# Side-chain changes in a minibinder against a DUF2267 protein

The binder covers a short, mostly helical stretch of a DUF2267 domain-containing protein from Streptomyces. This surface combines small hydrophobic side chains with charged ones, and a brief loop interrupts it partway along. The binder is a helical miniprotein of 67 residues.

Target sequence: MRWKELVQQVRVSGQYTTDAEAERILRTVLTVLGTHTSGDVRRELVRLLPVEAAVILARQSPAVRSLTAPEFVEAVAARLGGLTPPAARWGVSSVLGVLADCAGDDLTRRITAALPRGYALLFGRAELAPAAA

Starting binder sequence: SFEETINLLLDKLEQNVGKEKFEKNRDEFIRVLRDAIKKYQDEGLTPEETVDKLLEEFEKFKDRLLS

Computed backbone of the complex, before any changes:
Amino acid sequence: MRWKELVQQVRVSGQYTTDAEAERILRTVLTVLGTHTSGDVRRELVRLLPVEAAVILARQSPAVRSLTAPEFVEAVAARLGGLTPPAARWGVSSVLGVLADCAGDDLTRRITAALPRGYALLFGRAELAPAAA
Amino acid sequence: SFEETINLLLDKLEQNVGKEKFEKNRDEFIRVLRDAIKKYQDEGLTPEETVDKLLEEFEKFKDRLLS
Repeated sequence: MRWKELVQQVRVSGQYTTDAEAERILRTVLTVLGTHTSGDVRRELVRLLPVEAAVILARQSPAVRSLTAPEFVEAVAARLGGLTPPAARWGVSSVLGVLADCAGDDLTRRITAALPRGYALLFGRAELAPAAA
Repeated sequence: SFEETINLLLDKLEQNVGKEKFEKNRDEFIRVLRDAIKKYQDEGLTPEETVDKLLEEFEKFKDRLLS
């Protein structure tokens, strides 16, 4: 997949007026996501995504602690210059939903399993109930 | 670091052009990237701006090999 195609998918999903707006949202979400991905999951994402996205992910230092899903949305809002919480959540979900579509169900499940509970919804996936113990 | 970026771009070049073209052009690509890093740092670009320039160099180099 090419970078321009990824930006267009985010633009369509988020209903953004311009490619520049969609790209800004996309880059910001990738920046925060990159602090929360590592190991095999990060390597698989980097391999799958266009080189521009791969570089953004690969350059991030690991976060000191994992952000909750609401804190992730807040971090994106702050970087984008003060979007309202609903607008930031919409942008996060638009990007992460597109990434989930690109990654497929198996890799997306492995990404969300490595994150605190609540992220599956941001990726447009239902949380899977664990088998009864 | 720029060395981590170079290694990532090497992996991406191989993925995009295939092993044979990559092996034939690997050393030239490394030289292109390192020369660009020095040039843009000497021009005062931030590390982030320099990486954007490296992505442009990657696309030019890749397109040349695929033409």

On the target, the site runs from helical V46, R47 and L48, through loop residues L49 and P50, to helical V51, E52, A54, V55, A58 and R59. The binder faces it with helices 1 and 3. All changes are made in the binder, and each step is compared with the current lead, the best design up to that point. The structures and binding outcomes are computational estimates, and none has been measured.

## Step 1: Q15D and F58Y

Engagement of the target by the Q15D/F58Y variant is predicted to wane. In the starting binder, Q15 on helix 1 hydrogen-bonds to the backbone of target R47, and F58 on helix 3 rests against target V51. Aspartate is shorter than glutamine and lacks its amide donor, while tyrosine adds a hydroxyl near a nonpolar contact. Either could hurt, but the variant has no reliable modelled placement and the effects cannot be separated. The starting design remains the current lead.

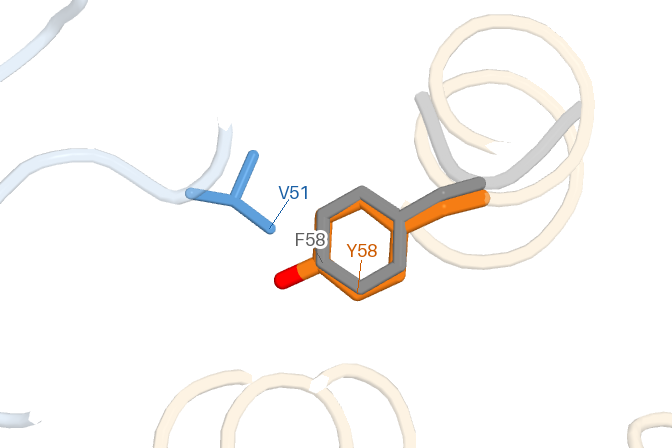
Binder change F58Y beside target V51, with the old side chain in gray, the new one in orange and the target in blue. Dashes in these pictures mark polar contacts in a single prediction; the text follows the consensus of the predictions, so the two can differ.

## Step 2: K12T and E59K

Note on K12T with E59K: predicted binding goes down. Binder K12, on helix 1, hydrogen-bonds to the backbone of target V46, R47 and L49 and lies against target V51. Binder E59, on helix 3, sits near the like charge of target E52. Lysine at 59 should relieve that repulsion, so the short reach of threonine at 12 is the likelier problem, although no dependable bound structure confirms this. Neither change is kept.

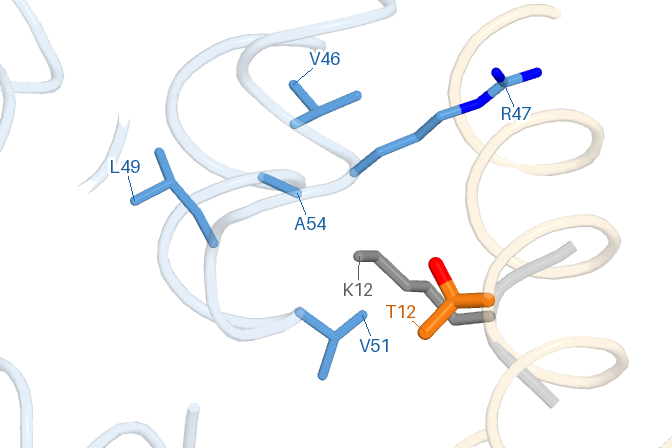
Binder change K12T with target V46, R47, L49, V51 and A54.

## Step 3: L8F

The L8F form of the binder is expected to grip the target far less tightly. Binder L8, on helix 1, nestles against target V46, A54 and V55. Phenylalanine is also hydrophobic, but its rigid ring may be too bulky for the space between the helices. The variant's position on the target is uncertain, so crowding remains an inference. The current lead keeps L8.

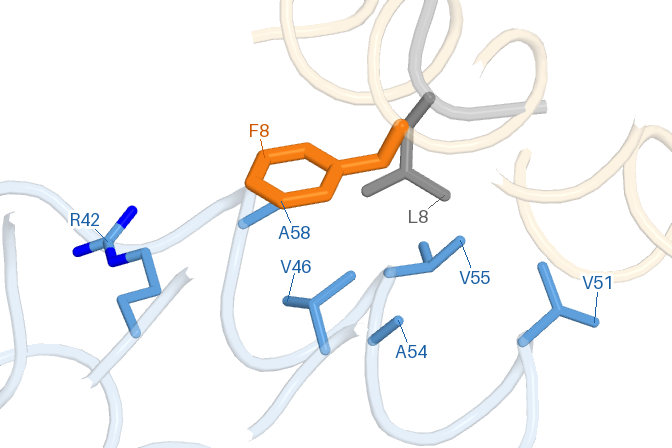
Binder change L8F with target R42, V46, V51, A54, V55 and A58.

## Step 4: L55Y

Modelled engagement of the target by the L55Y variant wanes sharply. Binder L55, on helix 3, joins F58 in covering target V51. Tyrosine brings a larger, flatter side chain with a polar tip, which plausibly fits the valine less well, though the prediction gives no trustworthy arrangement to inspect. The change is dropped.

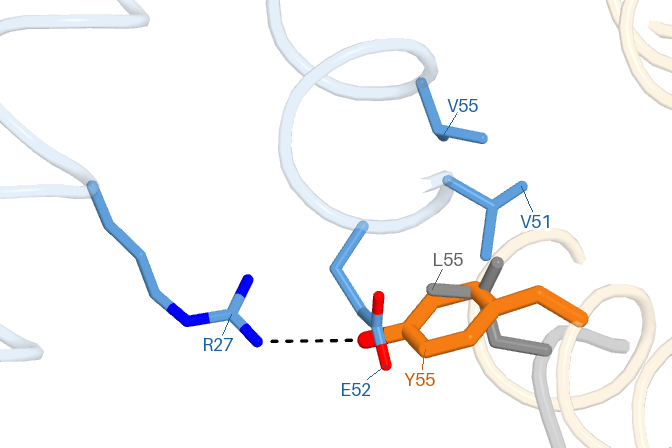
Binder change L55Y with target R27, V51, E52 and V55.

## Step 5: K12G

Note on K12G: computed binding goes down. Glycine has neither the amino group that bonds to the backbone of target V46, R47 and L49 nor the carbon chain that meets target V51, and it may also loosen helix 1. No convincing complex emerges to distinguish these effects, but this single change supports a role for the lysine itself. K12 stays.

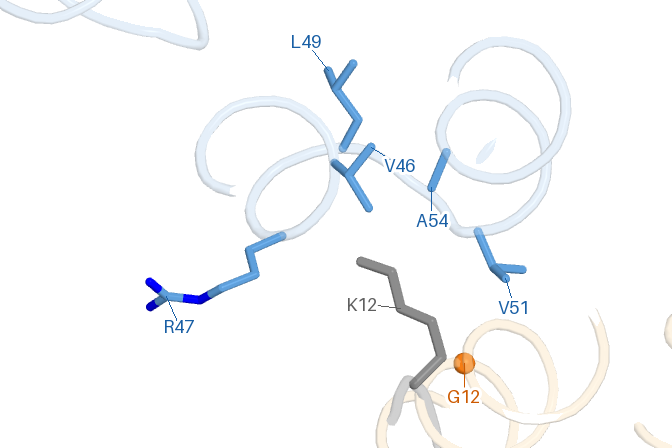
Binder change K12G with target V46, R47, L49, V51 and A54.

## Step 6: E59H

The E59H form of the binder is predicted to grip the target far more tightly. Where binder E59 holds a negative charge close to target E52, H59 forms a hydrogen bond with that glutamate. The gain probably reflects both the removal of repulsion and the arrival of a donor suited to a carboxylate. This variant becomes the current lead.

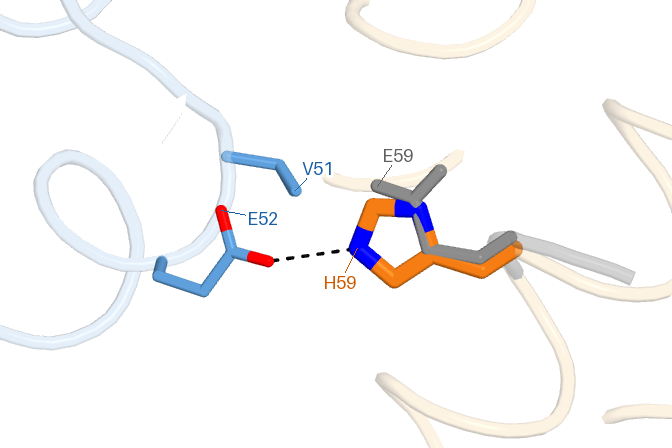
Binder change E59H with target V51 and E52.

## Step 7: K12F and E48Q

Engagement of the target by the K12F/E48Q variant is computed to fall steeply. Binder F12 lies against target V51 and A54, but its ring cannot make the lysine's hydrogen bonds to the target backbone. On helix 3, binder E48 only grazes target R59, and Q48 makes similarly faint contact with target R27 and R59. The lost hydrogen bonds are the likelier cause, in line with step 5, though E48Q may contribute. Both changes are set aside.

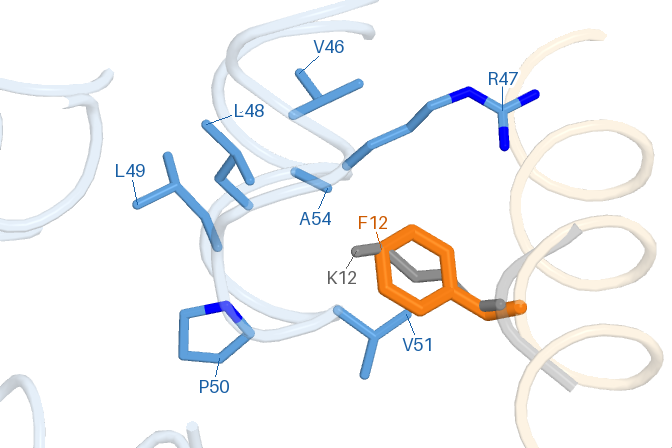
Binder change K12F with target V46, R47, L48, L49, P50, V51 and A54.

## Step 8: E4I and E48D

Note on E4I with E48D: predicted binding goes up. Binder E4, on helix 1, has no lasting contact with the target, whereas I4 brushes target A58. At binder position 48, a glancing contact with target R59 becomes a salt bridge, suggesting that the shorter aspartate places the same charge more suitably. Neither change is tested alone, so the gain belongs to the pair. Both join H59 in the current lead.

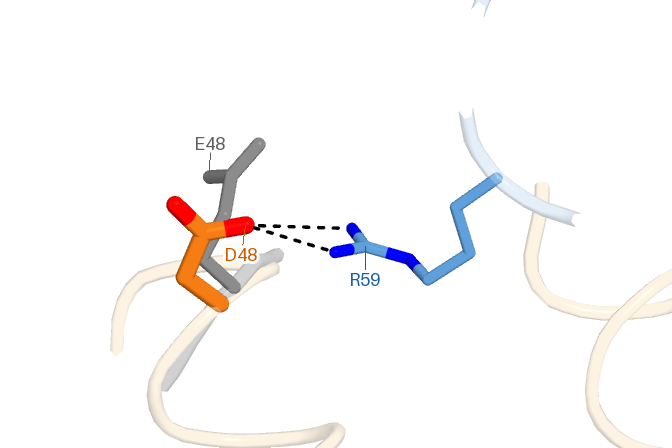
Binder change E48D with target R59.

## Step 9: F58W

The F58W form of the binder is expected to grip the target about as tightly as the current lead. Binder W58 sits against target V51 just as F58 does. The larger ring finds no new partner, which may explain why its extra surface brings no clear benefit. F58 is retained.

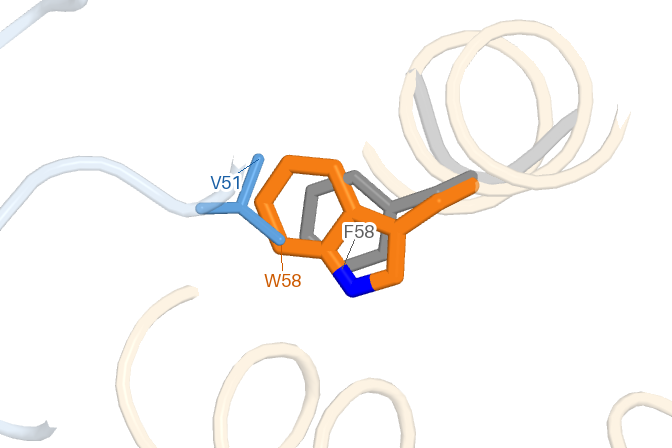
Binder change F58W with target V51.

## Step 10: L8V

Predicted engagement of the target by the L8V variant intensifies. In the current lead, binder L8 contacts target A54 and V55. V8 preserves those contacts, and binder T5 now settles against target V55 as well. A smaller side chain may let helix 1 sit closer to the target, a reading that also fits the result for phenylalanine in step 3. V8 is carried forward with I4, D48 and H59.

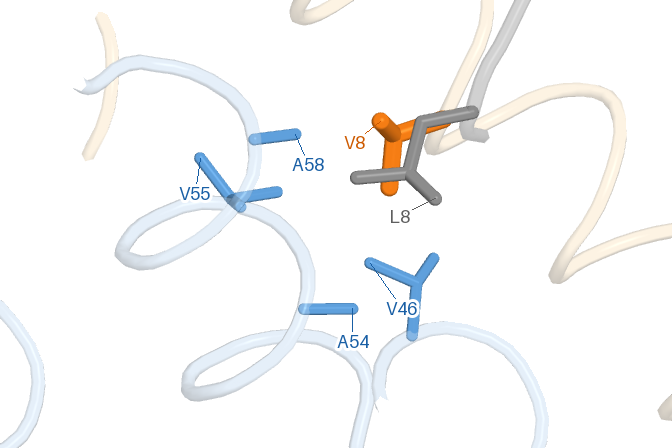
Binder change L8V with target V46, A54, V55 and A58.

## Step 11: V51I

Note on binder V51I: modelled binding stays roughly put. The binder's own V51, on helix 3, leans on target R59, and isoleucine does the same. Both are branched hydrophobic residues that can lie along an arginine's carbon chain, and the added carbon appears to matter little. The current lead keeps valine.

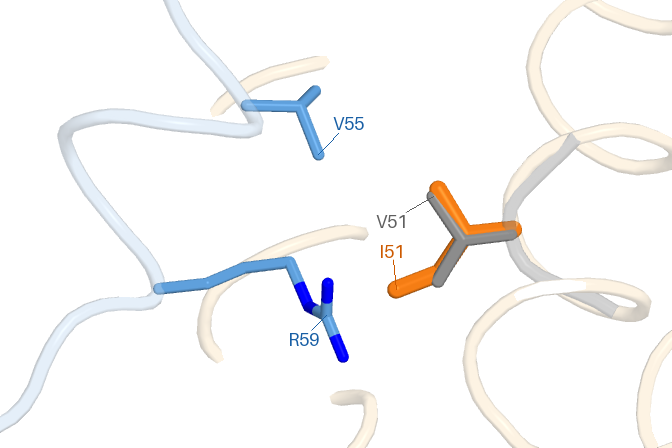
Binder change V51I with target V55 and R59.

## Step 12: T5E

The T5E form of the binder is computed to hold the target about as tightly as the current lead. Binder T5, on helix 1, touches target V55, while E5 instead lies against target R59 and forms a salt bridge with it. The new pairing may simply offset the lost contact, or add little because binder D48 already pairs with that arginine. T5 stays.

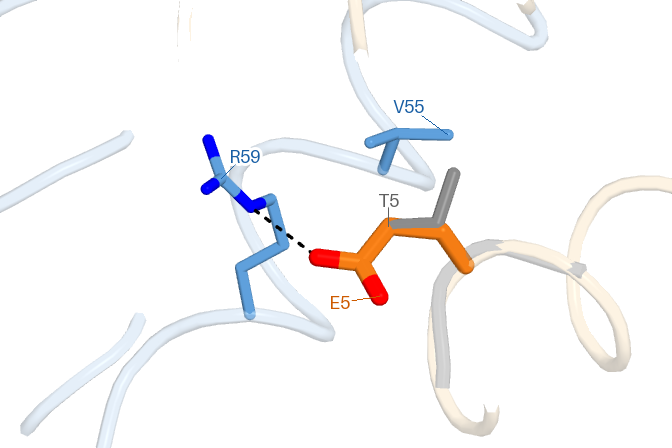
Binder change T5E with target V55 and R59.

## Step 13: F58V

Engagement of the target by the F58V variant is predicted to weaken greatly. Binder F58 reaches target V51, but V58 makes no consistent contact with the target. Since tryptophan is tolerated here, the position seems to need a side chain large enough to span the gap. The change is not kept.

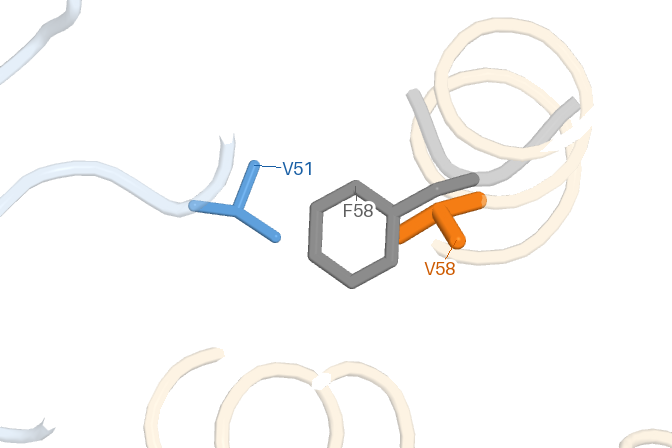
Binder change F58V with target V51.

## Step 14: V51W

Note on binder V51W: expected binding goes far down. W51 retains the contact with target R59 and adds one with target V55. Elsewhere, however, binder I4 loses its packing against target A58, and binder V8 against target V55. The bulky ring on helix 3 probably displaces helix 1, costing more than it gains locally. The current lead is unchanged.

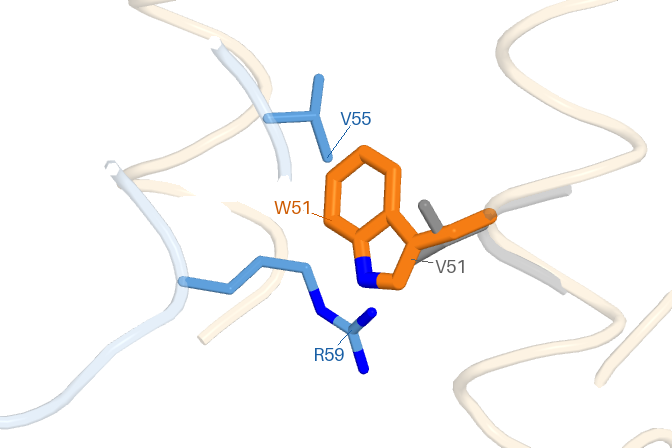
Binder change V51W with target V55 and R59.

## Step 15: V8W

The V8W form of the binder is modelled as gripping the target far less tightly. Binder V8 fits against target A54 and V55, whereas the tryptophan variant cannot be placed with any certainty. Crowding is a reasonable inference from the whole series at this position: valine ranks above leucine, and both aromatic replacements fare much worse than the residues they replace. V8 stays.

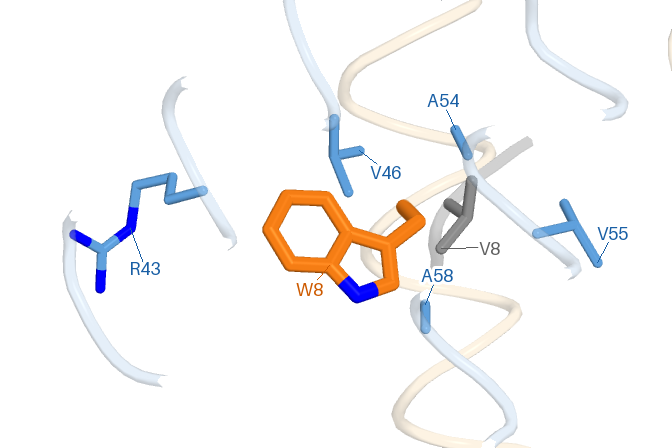
Binder change V8W with target R43, V46, A54, V55 and A58.

## Step 16: I4Y

Computed engagement of the target by the I4Y variant wanes. In the current lead, binder I4 sits against target A58, but Y4 only skims it. A branched aliphatic side chain may meet the alanine's methyl group more easily than a long, flat ring can. I4 is retained.

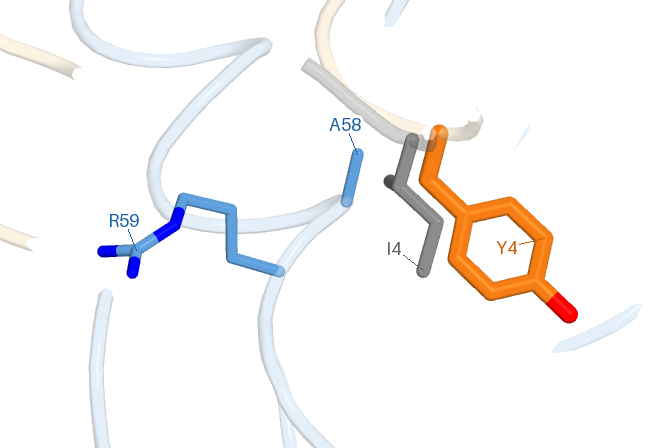
Binder change I4Y with target A58 and R59.

## The best design and what the target favors

The best design overall is the variant from step 10, which carries E4I, L8V, E48D and E59H. Its predicted binding is far better than that of the starting design, and its interface is modelled with confidence.

Final binder sequence: SFEITINVLLDKLEQNVGKEKFEKNRDEFIRVLRDAIKKYQDEGLTPDETVDKLLEEFHKFKDRLLS

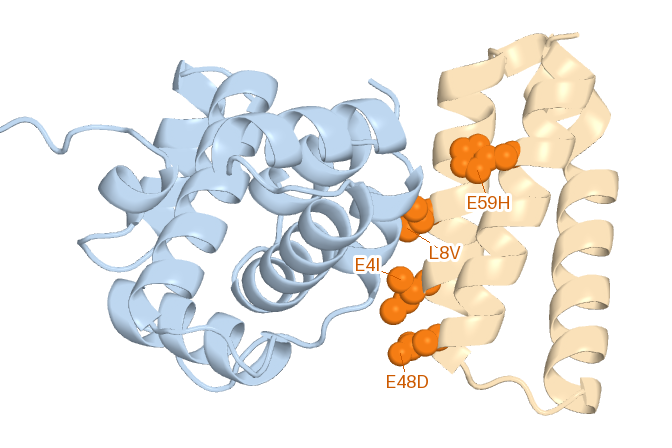
The whole final complex, with the target in pale blue, the binder in pale orange and the side chains that differ from the start as orange spheres.

On binder helix 1, the predictions favor aliphatic side chains facing the target's small hydrophobic residues: isoleucine at 4 against target A58, and a compact valine at 8 against target A54 and V55. Position 5 accepts threonine or glutamate. Further along, they favor long hydrogen-bond donors, with K12 reaching the backbone of target V46, R47 and L49, and Q15 that of target R47. The case for Q15 is less certain, because it is never changed alone.

On binder helix 3, they favor leucine at 55 and a large aromatic, phenylalanine or tryptophan, at 58 to cover target V51. Histidine at 59 supplies a hydrogen bond to target E52. Target R59 is best met by valine or isoleucine at binder position 51 and a salt bridge from D48, whose benefit is seen only together with I4.

The predictions argue against aromatic bulk at binder positions 4, 8, 51 and 55, a small residue at 58, loss of the lysine at 12, and a negative charge beside target E52. They favor a binder whose hydrophobic side chains are sized to each gap and whose polar ones complement the target's exposed backbone and charges.